# Refining a Minibinder on a Strand-Rich Face of a DUF3127 Protein

The surface to be covered is mostly the exposed face of several β-strands, edged by loops and one short stretch of helix. It mixes aromatic rings and small nonpolar residues with lysines and a few acidic side chains, so a binder here needs both greasy contact and well-placed charge. The target is a DUF3127 domain-containing protein from Sphingobacterium, and the binder is a 65-residue minibinder. Every structure and every binding effect described here was computed; none was measured at the bench.

Target sequence: MATTTLKGIVKDVLPVETYNDGTGRKQTIVLFIPGYVDQWSGEKKGADEEWGVDIFNDNIEKHSLNNNCIDKKAEVEVYLKGKAYDKKDGSGRAFLIGASLKTIKLLESAGTAFKESATGDDGDLPF

Starting binder sequence: SHIPYELTVEIRKDENGVPYYAFYVRVIKKDGNYDYDGQMGFEADIDEDPEVIARIAVDLVVLDQ

Predicted structure:
């Protein structure tokens, strides 16, 4: 099973949602990954990313995430599944991607550190 | 040889009110409990064929070897 580790900041812990007439539960966390800036050119070389990582059913209680996690640095290991498929309208290919939580490690509060590092430029974020 | 699973297909709306398909797949162990590692969700545009996407979603989660 494909896995990867995403490193970022917990931006949000969304409310638990139900599906399948209440027999299924899902919680999504939003992981913010700031794009980096090239130190030599000052150019933004990567876009900011926001990843929704899904936590299903009993895994919600296993990890027990809440709003106290917001603004903390996290290392999030995710299961990844992906497949390309042909669009119904024949215009090309689309990509089906799923990401579900395997593990999460909360490291430290991100606080306002990246805003304070903007004295040189706003693209040099502290990680 | 059969791996029990549950598939849910729902139409949901994003933050702008735009509808999309959501596909939730979970593997069911023989004791009736969910497999913690065999659970995933996928999304597709409302213009796509949900039966085609659902088959892909199930294969990705259930047939993972």
């Amino acid at each position: 099973m494909a896995t990867t580790t995403l490193k970022g900041i917990v931006k949000d812990v969304l409310p638990v949602e139900t599906y399948n007439d209440g027999t299924g539960r899902k919680q999504t966390i939003v992981l913010f990954i700031p794009g980096y800036v090239d130190q030599w050119s000052g150019e933004k070389k990567g876009a900011d990313e926001e990843w929704g990582v899904d936590i299903f059913n009993d895994n919600i209680e296993k990890h027990s995430l809440n709003n106290n996690c917001i603004d903390k640095k996290a290392e999030v290991e995710v299961y990844l599944k992906g497949k390309a498929y042909d669009k119904k309208d024949g215009s090309g290919r689309a990509f089906l991607i799923g990401a579900s939580l395997k593990t999460i490690k909360l490291l430290e509060s991100a606080g306002t550190a990246f805003k304070e590092s903007a004295t040189g430029d706003d693209g040099d974020l502290p990680f | 040889s059969h791996i029990p699973y549950e598939l849910t297909v729902e139409i949901r709306k994003d933050e702008n009110g735009v509808p999309y398909y959501a596909f939730y797949v979970r593997v069911i162990k023989k004791d009736g409990n969910y497999d913690y590692d065999g659970q995933m969700g996928f999304e597709a545009d409302i213009d796509e064929d949900p039966e085609v996407i659902a088959r892909i979603a199930v294969d990705l989660v259930v047939l993972d070897q």

In the starting model, the binder lays three strands and a helix against the target. On its third strand, Met40 and Phe42 cover a nonpolar patch around the target's Tyr79, Leu96, Ile97 and Gly98. Ile53, Ile56 and Leu60 on the helix extend that cover over the target's Tyr85 and the strand around Lys81. The first two strands, through Thr8, Glu10, Arg12, Tyr24 and Arg26, face the target's Glu17, Tyr19, Asn20, Lys26 and Asn57. Each variant below was built on the best design so far and compared with it.

## Isoleucine in place of Asp37

Asp37 sits in the loop before the binder's third strand. It hydrogen-bonded to the target's Tyr79 and lay against its ring. The mutation swapped this small acid for a branched, nonpolar side chain.

The variant came out far behind in the prediction, and Asp37 was kept. The model could no longer place the binder with confidence, so there are no new contacts to read. Isoleucine cannot form the side-chain hydrogen bond to Tyr79, which probably accounts for at least part of the loss.

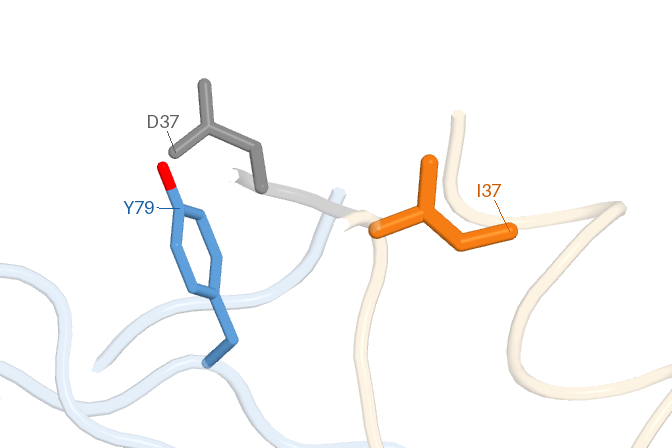
Isoleucine (orange) in place of the binder's Asp37 (gray), laid onto the earlier design's pose, with the target's Tyr79 in blue. Dashes in these pictures mark polar contacts in a single prediction; the discussion ignores those that don't recur across predictions.

## Arginine in place of Phe42

Phe42, on the third strand, was packed among the target's Lys81, Leu96, Ile97 and Gly98. Arginine is long and positively charged where phenylalanine is aromatic and nonpolar.

Predicted binding was much weaker, and Phe42 stayed. Again the model settled on no reliable placement. A likely reason is that arginine brings a positive charge into a largely nonpolar patch that also contains the target's Lys81.

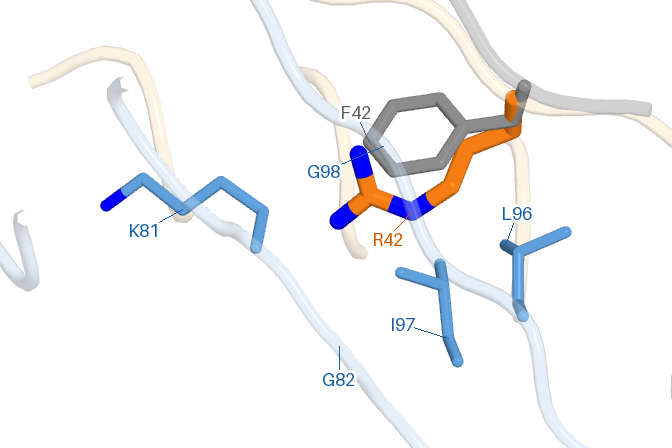
Arginine in place of the binder's Phe42, laid onto the earlier design's pose, with the target's Lys81, Gly82, Leu96, Ile97 and Gly98.

## Phenylalanine in place of Tyr34

Tyr34 lies in the loop between the second and third strands, where it rested against the target's Asn57. Phenylalanine keeps the ring and removes only the hydroxyl.

Predicted affinity was essentially unchanged, so the best design so far kept Tyr34. The phenylalanine made no lasting contact with the target, which suggests that the tyrosine's touch on Asn57 had contributed little.

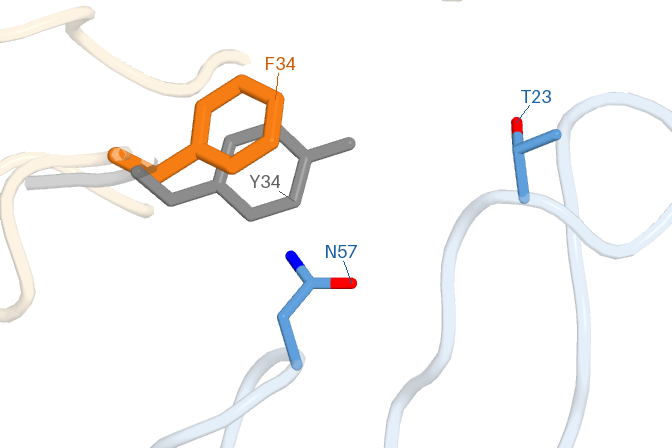
Phenylalanine in place of the binder's Tyr34, near the target's Thr23 and Asn57.

## Tyrosine in place of Phe42

This variant returned to Phe42 and its nonpolar surroundings. Tyrosine is a far milder replacement than arginine: the ring remains and one hydroxyl is added.

The variant was predicted to weaken binding, though less drastically than arginine had, and Phe42 was retained. In the model the tyrosine kept all of the old packing and gained a hydrogen bond to the backbone of the target's Lys81, while the binder's Met40 also reached the target's Ala99. The contacts therefore do not explain the loss. One possibility is a cost for placing a polar group in a mostly nonpolar patch.

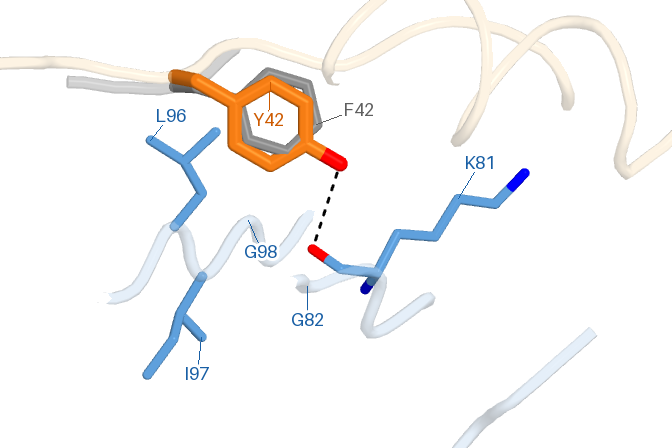
Tyrosine in place of the binder's Phe42, with the target's Lys81, Gly82, Leu96, Ile97 and Gly98.

## Tryptophan in place of Ala44

Ala44 is further along the third strand, where its small side chain only grazed the target's Tyr85. Tryptophan, the bulkiest natural side chain, offered a much larger aromatic surface.

The prediction put this variant far behind, and Ala44 remained. No dependable pose emerged. The probable problem is size: a spot that fits alanine may have no room for so large a ring system.

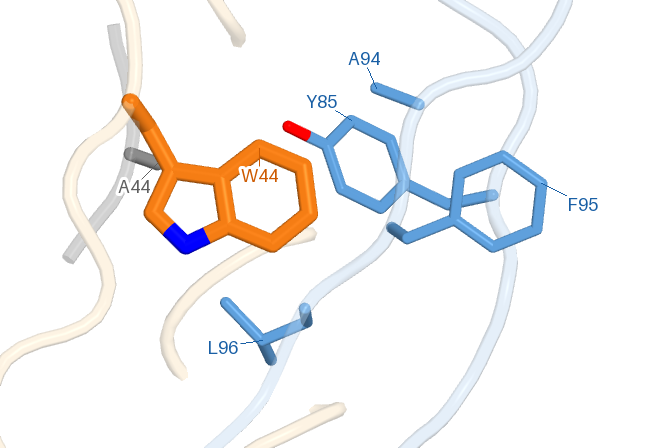
Tryptophan in place of the binder's Ala44, laid onto the earlier design's pose, with the target's Tyr85, Ala94, Phe95 and Leu96.

## Glutamate in place of Thr8

Thr8, on the first strand, packed against the target's Tyr19 and Asn20. Glutamate is longer and carries a negative charge.

Predicted affinity fell sharply, and the threonine was kept. The model lost confidence in where the binder sits. The added charge is a plausible cause, since neither Tyr19 nor Asn20 offers a positive partner and the target's acidic Asp21 is close by.

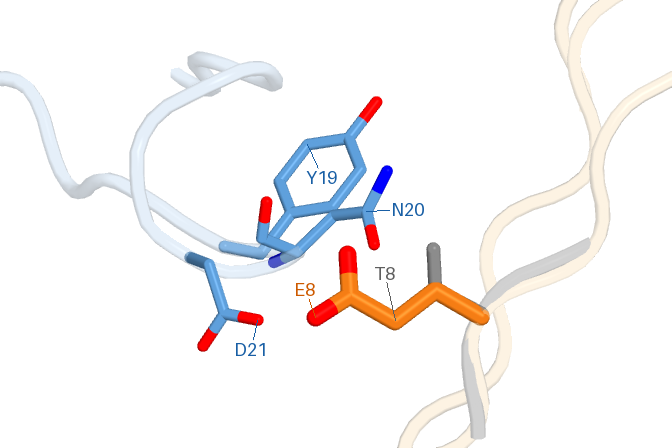
Glutamate in place of the binder's Thr8, laid onto the earlier design's pose, with the target's Tyr19, Asn20 and Asp21.

## Glutamate in place of Asp47

Asp47 belongs to the loop leading into the helix and made only a glancing approach to the target's Lys88. Glutamate keeps the negative charge on a slightly longer side chain.

The two designs were predicted to bind about equally well, and Asp47 was left in place. Glutamate came no closer to Lys88 than aspartate had. With the charge the same and the contact just as slight, a similar result is unsurprising.

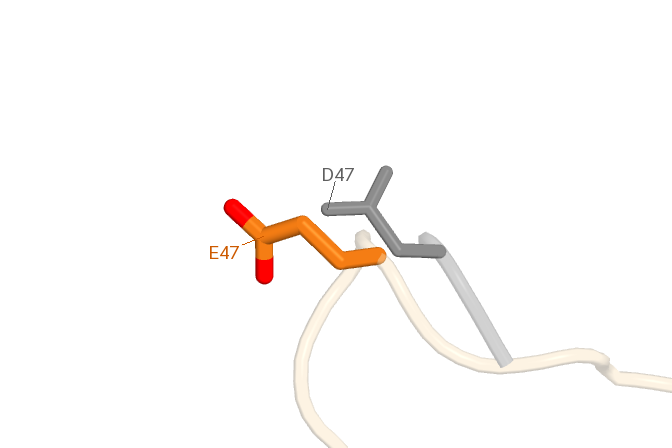
Glutamate in place of the binder's Asp47, with no target residue close enough to be drawn.

## Threonine in place of Glu6

Glu6, near the start of the first strand, came only marginally near the target's Asn20. Threonine is shorter and uncharged.

This mutation made no real difference to predicted binding, and Glu6 was kept. Threonine held no steady contact with the target, and elsewhere the binder's Arg26 lost its hydrogen bond to the target's Asn57. That neither change mattered suggests that both interactions were minor.

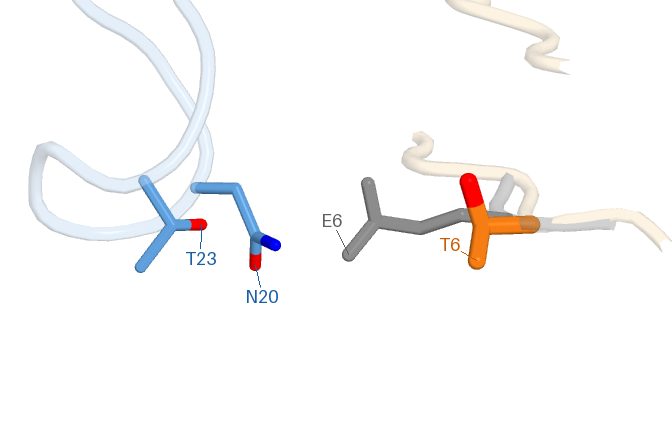
Threonine in place of the binder's Glu6, near the target's Asn20 and Thr23.

## Serine in place of Glu48

Glu48, in the loop just before the helix, packed against the target's Tyr85 and Lys87, and its side chain hydrogen-bonded to the backbone of Lys88. Serine is polar too, but short and neutral.

The variant was predicted to bind far more weakly, so Glu48 stayed. The binder's placement became uncertain. Serine probably cannot match the reach of glutamate, and it lacks the negative charge that suits a neighborhood containing two lysines.

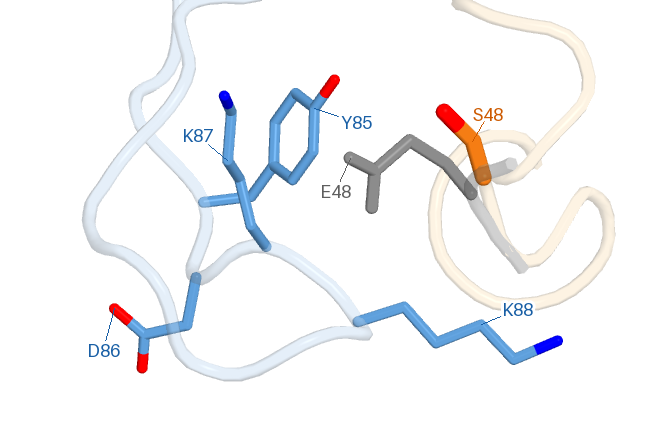
Serine in place of the binder's Glu48, laid onto the earlier design's pose, with the target's Tyr85, Asp86, Lys87 and Lys88.

## Asparagine in place of Asp64

Asp64 lies in the tail after the helix. It formed a salt bridge with the target's Lys81 and packed on both Lys81 and Met1. Asparagine is nearly the same size but has no charge.

Predicted affinity held level, and Asp64 was retained. Asparagine kept just a faint contact with Lys81, and both the salt bridge and the Met1 contact were gone. This salt bridge, near the end of the chain, seems to add little in the prediction.

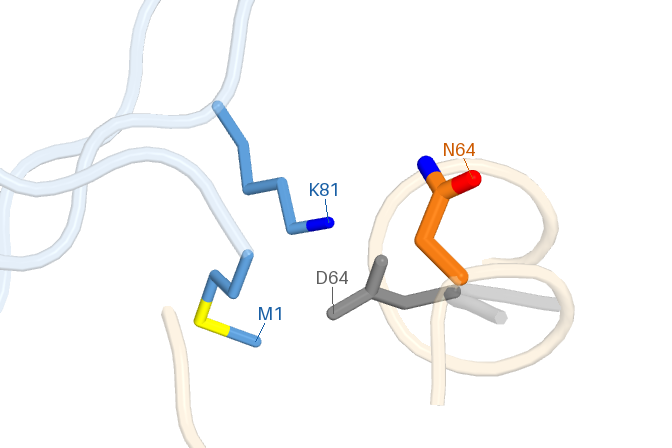
Asparagine in place of the binder's Asp64, with the target's Met1 and Lys81.

## Leucine in place of Met40

Met40, on the third strand, packed against the target's Tyr79, Lys81, Gly98 and Ser100. Leucine is also nonpolar, but it is branched and less extended.

The prediction dropped steeply, and methionine kept its place. The model found no trustworthy pose, so the contacts cannot say why. Because both side chains are nonpolar, the difference may lie in their shape.

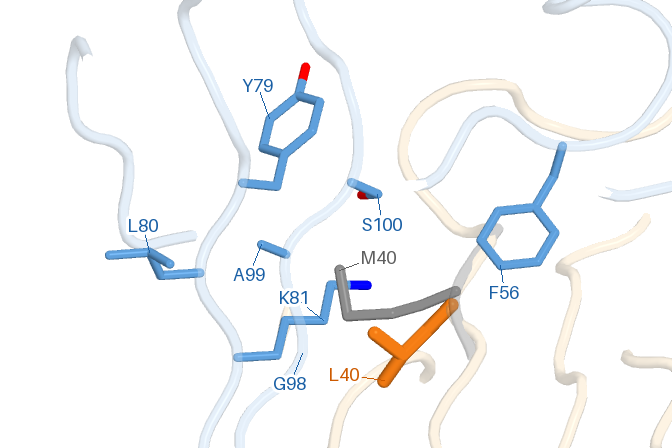
Leucine in place of the binder's Met40, with the target's Phe56, Tyr79, Leu80, Lys81, Gly98, Ala99 and Ser100.

## Alanine in place of Gly41

Gly41 sits between Met40 and Phe42 on the third strand. Having no side chain, it made only slight contact with the target's Phe56, Ile97 and Gly98. Alanine adds a single methyl group.

This variant came out ahead in the prediction and became the best design so far, so Ala41 was carried forward. Ala41 now packed on Phe56, and the binder's Met40 gained contact with the target's Ala99, while its Tyr24 lost contact with Phe56. The likeliest benefit is the small nonpolar contact that the methyl group makes with the phenylalanine ring.

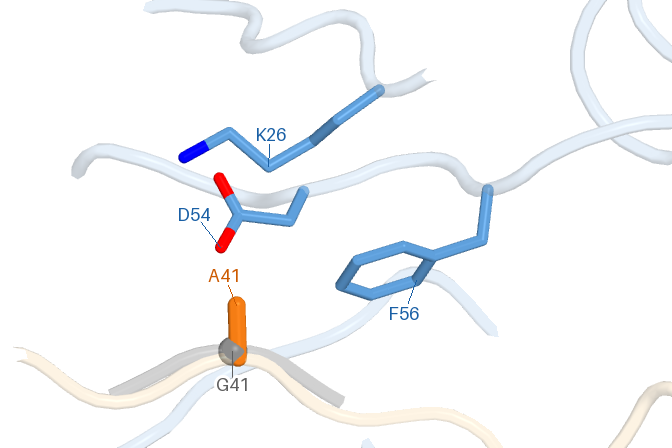
Alanine in place of the binder's Gly41, with the target's Lys26, Asp54 and Phe56.

## Serine in place of Tyr36

Tyr36 is in the loop before the third strand. Its side chain packed on the target's Asp58 and Asn59, and its backbone hydrogen-bonded to Asn59. Serine removes the aromatic ring.

Predicted affinity increased, and Ser36 joined Ala41 in the best design so far. The backbone hydrogen bond to Asn59 survived, the packing disappeared, and the binder's Tyr24 now packed on the target's Lys26. Fewer contacts at the mutated position do not explain a gain; at most, they suggest that the large ring was not needed there.

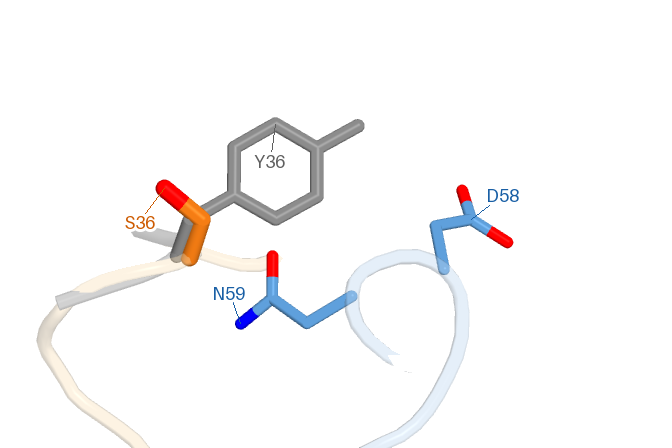
Serine in place of the binder's Tyr36, with the target's Asp58 and Asn59.

## Leucine in place of Ile56

Ile56, on the helix, packed against the target's Lys83, Tyr85 and Leu96. Leucine has the same atoms, branched differently.

Predicted binding did not shift appreciably, and Ile56 was kept. Leucine touched the same three target residues. Equal size and equal nonpolar character probably make the two interchangeable here.

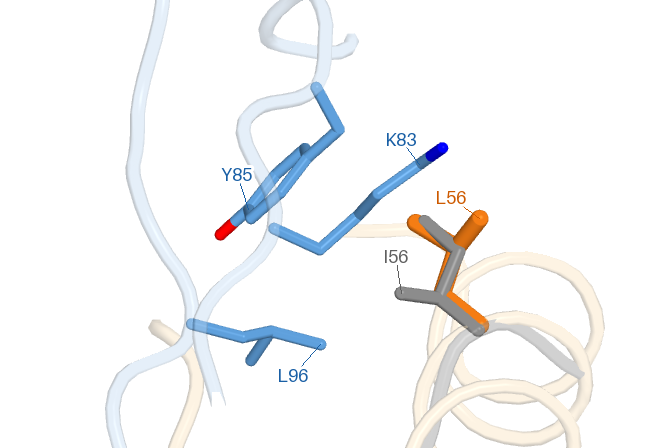
Leucine in place of the binder's Ile56, with the target's Lys83, Tyr85 and Leu96.

## Lysine in place of Arg12

Arg12, on the first strand, formed a salt bridge with the target's Glu17, and in the best design so far its side chain also hydrogen-bonded to the backbone of Thr18. Lysine keeps the positive charge.

The outcome was a near tie, and Arg12 remained. Lysine preserved the salt bridge but not the hydrogen bond to Thr18. That extra bond therefore appears to count for little as long as the charge facing Glu17 is kept.

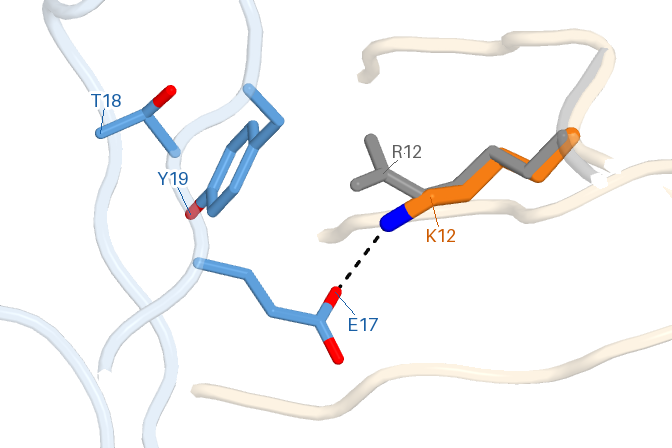
Lysine in place of the binder's Arg12, with the target's Glu17, Thr18 and Tyr19.

## Glutamine in place of Arg26

Arg26, on the second strand, hydrogen-bonded to the target's Asn57. Glutamine is shorter and uncharged but can still form hydrogen bonds.

The mutation was predicted to strengthen binding, and Gln26 was adopted alongside Ala41 and Ser36. Its hydrogen bond went to the target's Tyr19 instead of Asn57, while the binder's Tyr24 no longer packed on Lys26. A neutral polar side chain may simply suit the tyrosine better, though the exchange of contacts does not settle the matter.

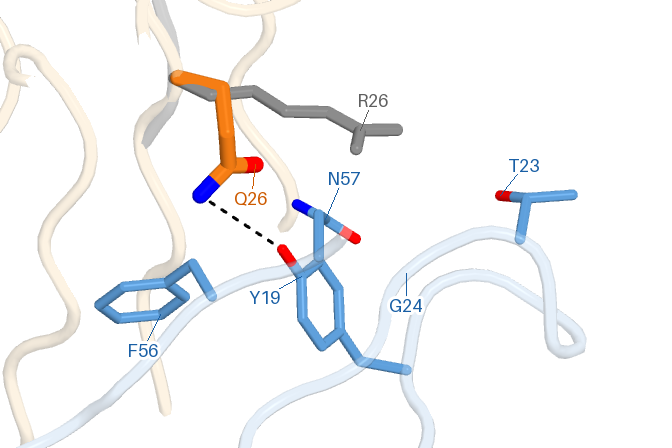
Glutamine in place of the binder's Arg26, with the target's Tyr19, Thr23, Gly24, Phe56 and Asn57.

## The final design

The overall best design carries three mutations: alanine in place of Gly41, serine in place of Tyr36 and glutamine in place of Arg26. Its predicted binding is far stronger than that of the starting design, and its modelled interface is confident.

Final binder sequence: SHIPYELTVEIRKDENGVPYYAFYVQVIKKDGNYDSDGQMAFEADIDEDPEVIARIAVDLVVLDQ

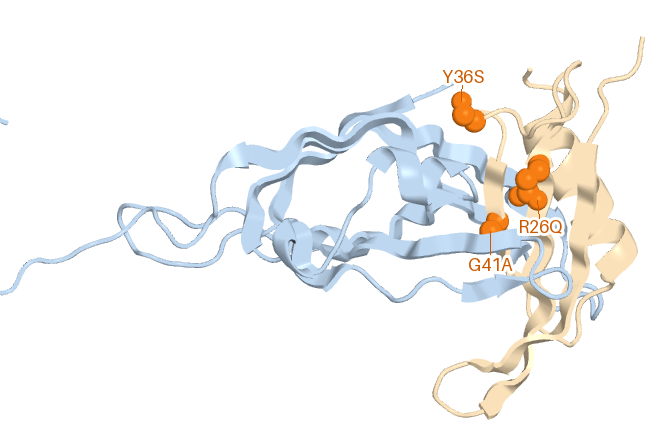
The whole final complex, with the target in pale blue, the binder in pale orange, and the side chains at positions 26, 36 and 41 as orange spheres.

## What this target wants from a binder

The predictions favor a nonpolar core on the binder's third strand. Position 42 wants phenylalanine, since even tyrosine lost ground against the patch around the target's Leu96 and Ile97. Position 40 wants methionine, and leucine was no substitute. Between them, position 41 favors a methyl group against Phe56. On the helix, position 56 accepts either isoleucine or leucine. Ile53 and Leu60 make similar contacts, but they were never varied.

Polar side chains matter at particular points. The predictions favor aspartate at position 37, facing Tyr79, and glutamate at position 48, beside Lys87 and Lys88; the single replacement tried at each was costly. Position 12 needs a positive charge opposite Glu17, and arginine and lysine serve equally well. At position 26, glutamine is preferred to arginine.

Some positions call for restraint. The predictions warn against a bulky ring at position 44 and a negative charge at position 8, and they prefer serine to tyrosine at position 36. The changes tried at positions 6, 34, 47 and 64 made little difference, so those places offer room to vary. The wider lesson is that counting contacts is not enough: tyrosine at position 42 added one and lost ground, while serine at position 36 gave up packing and gained.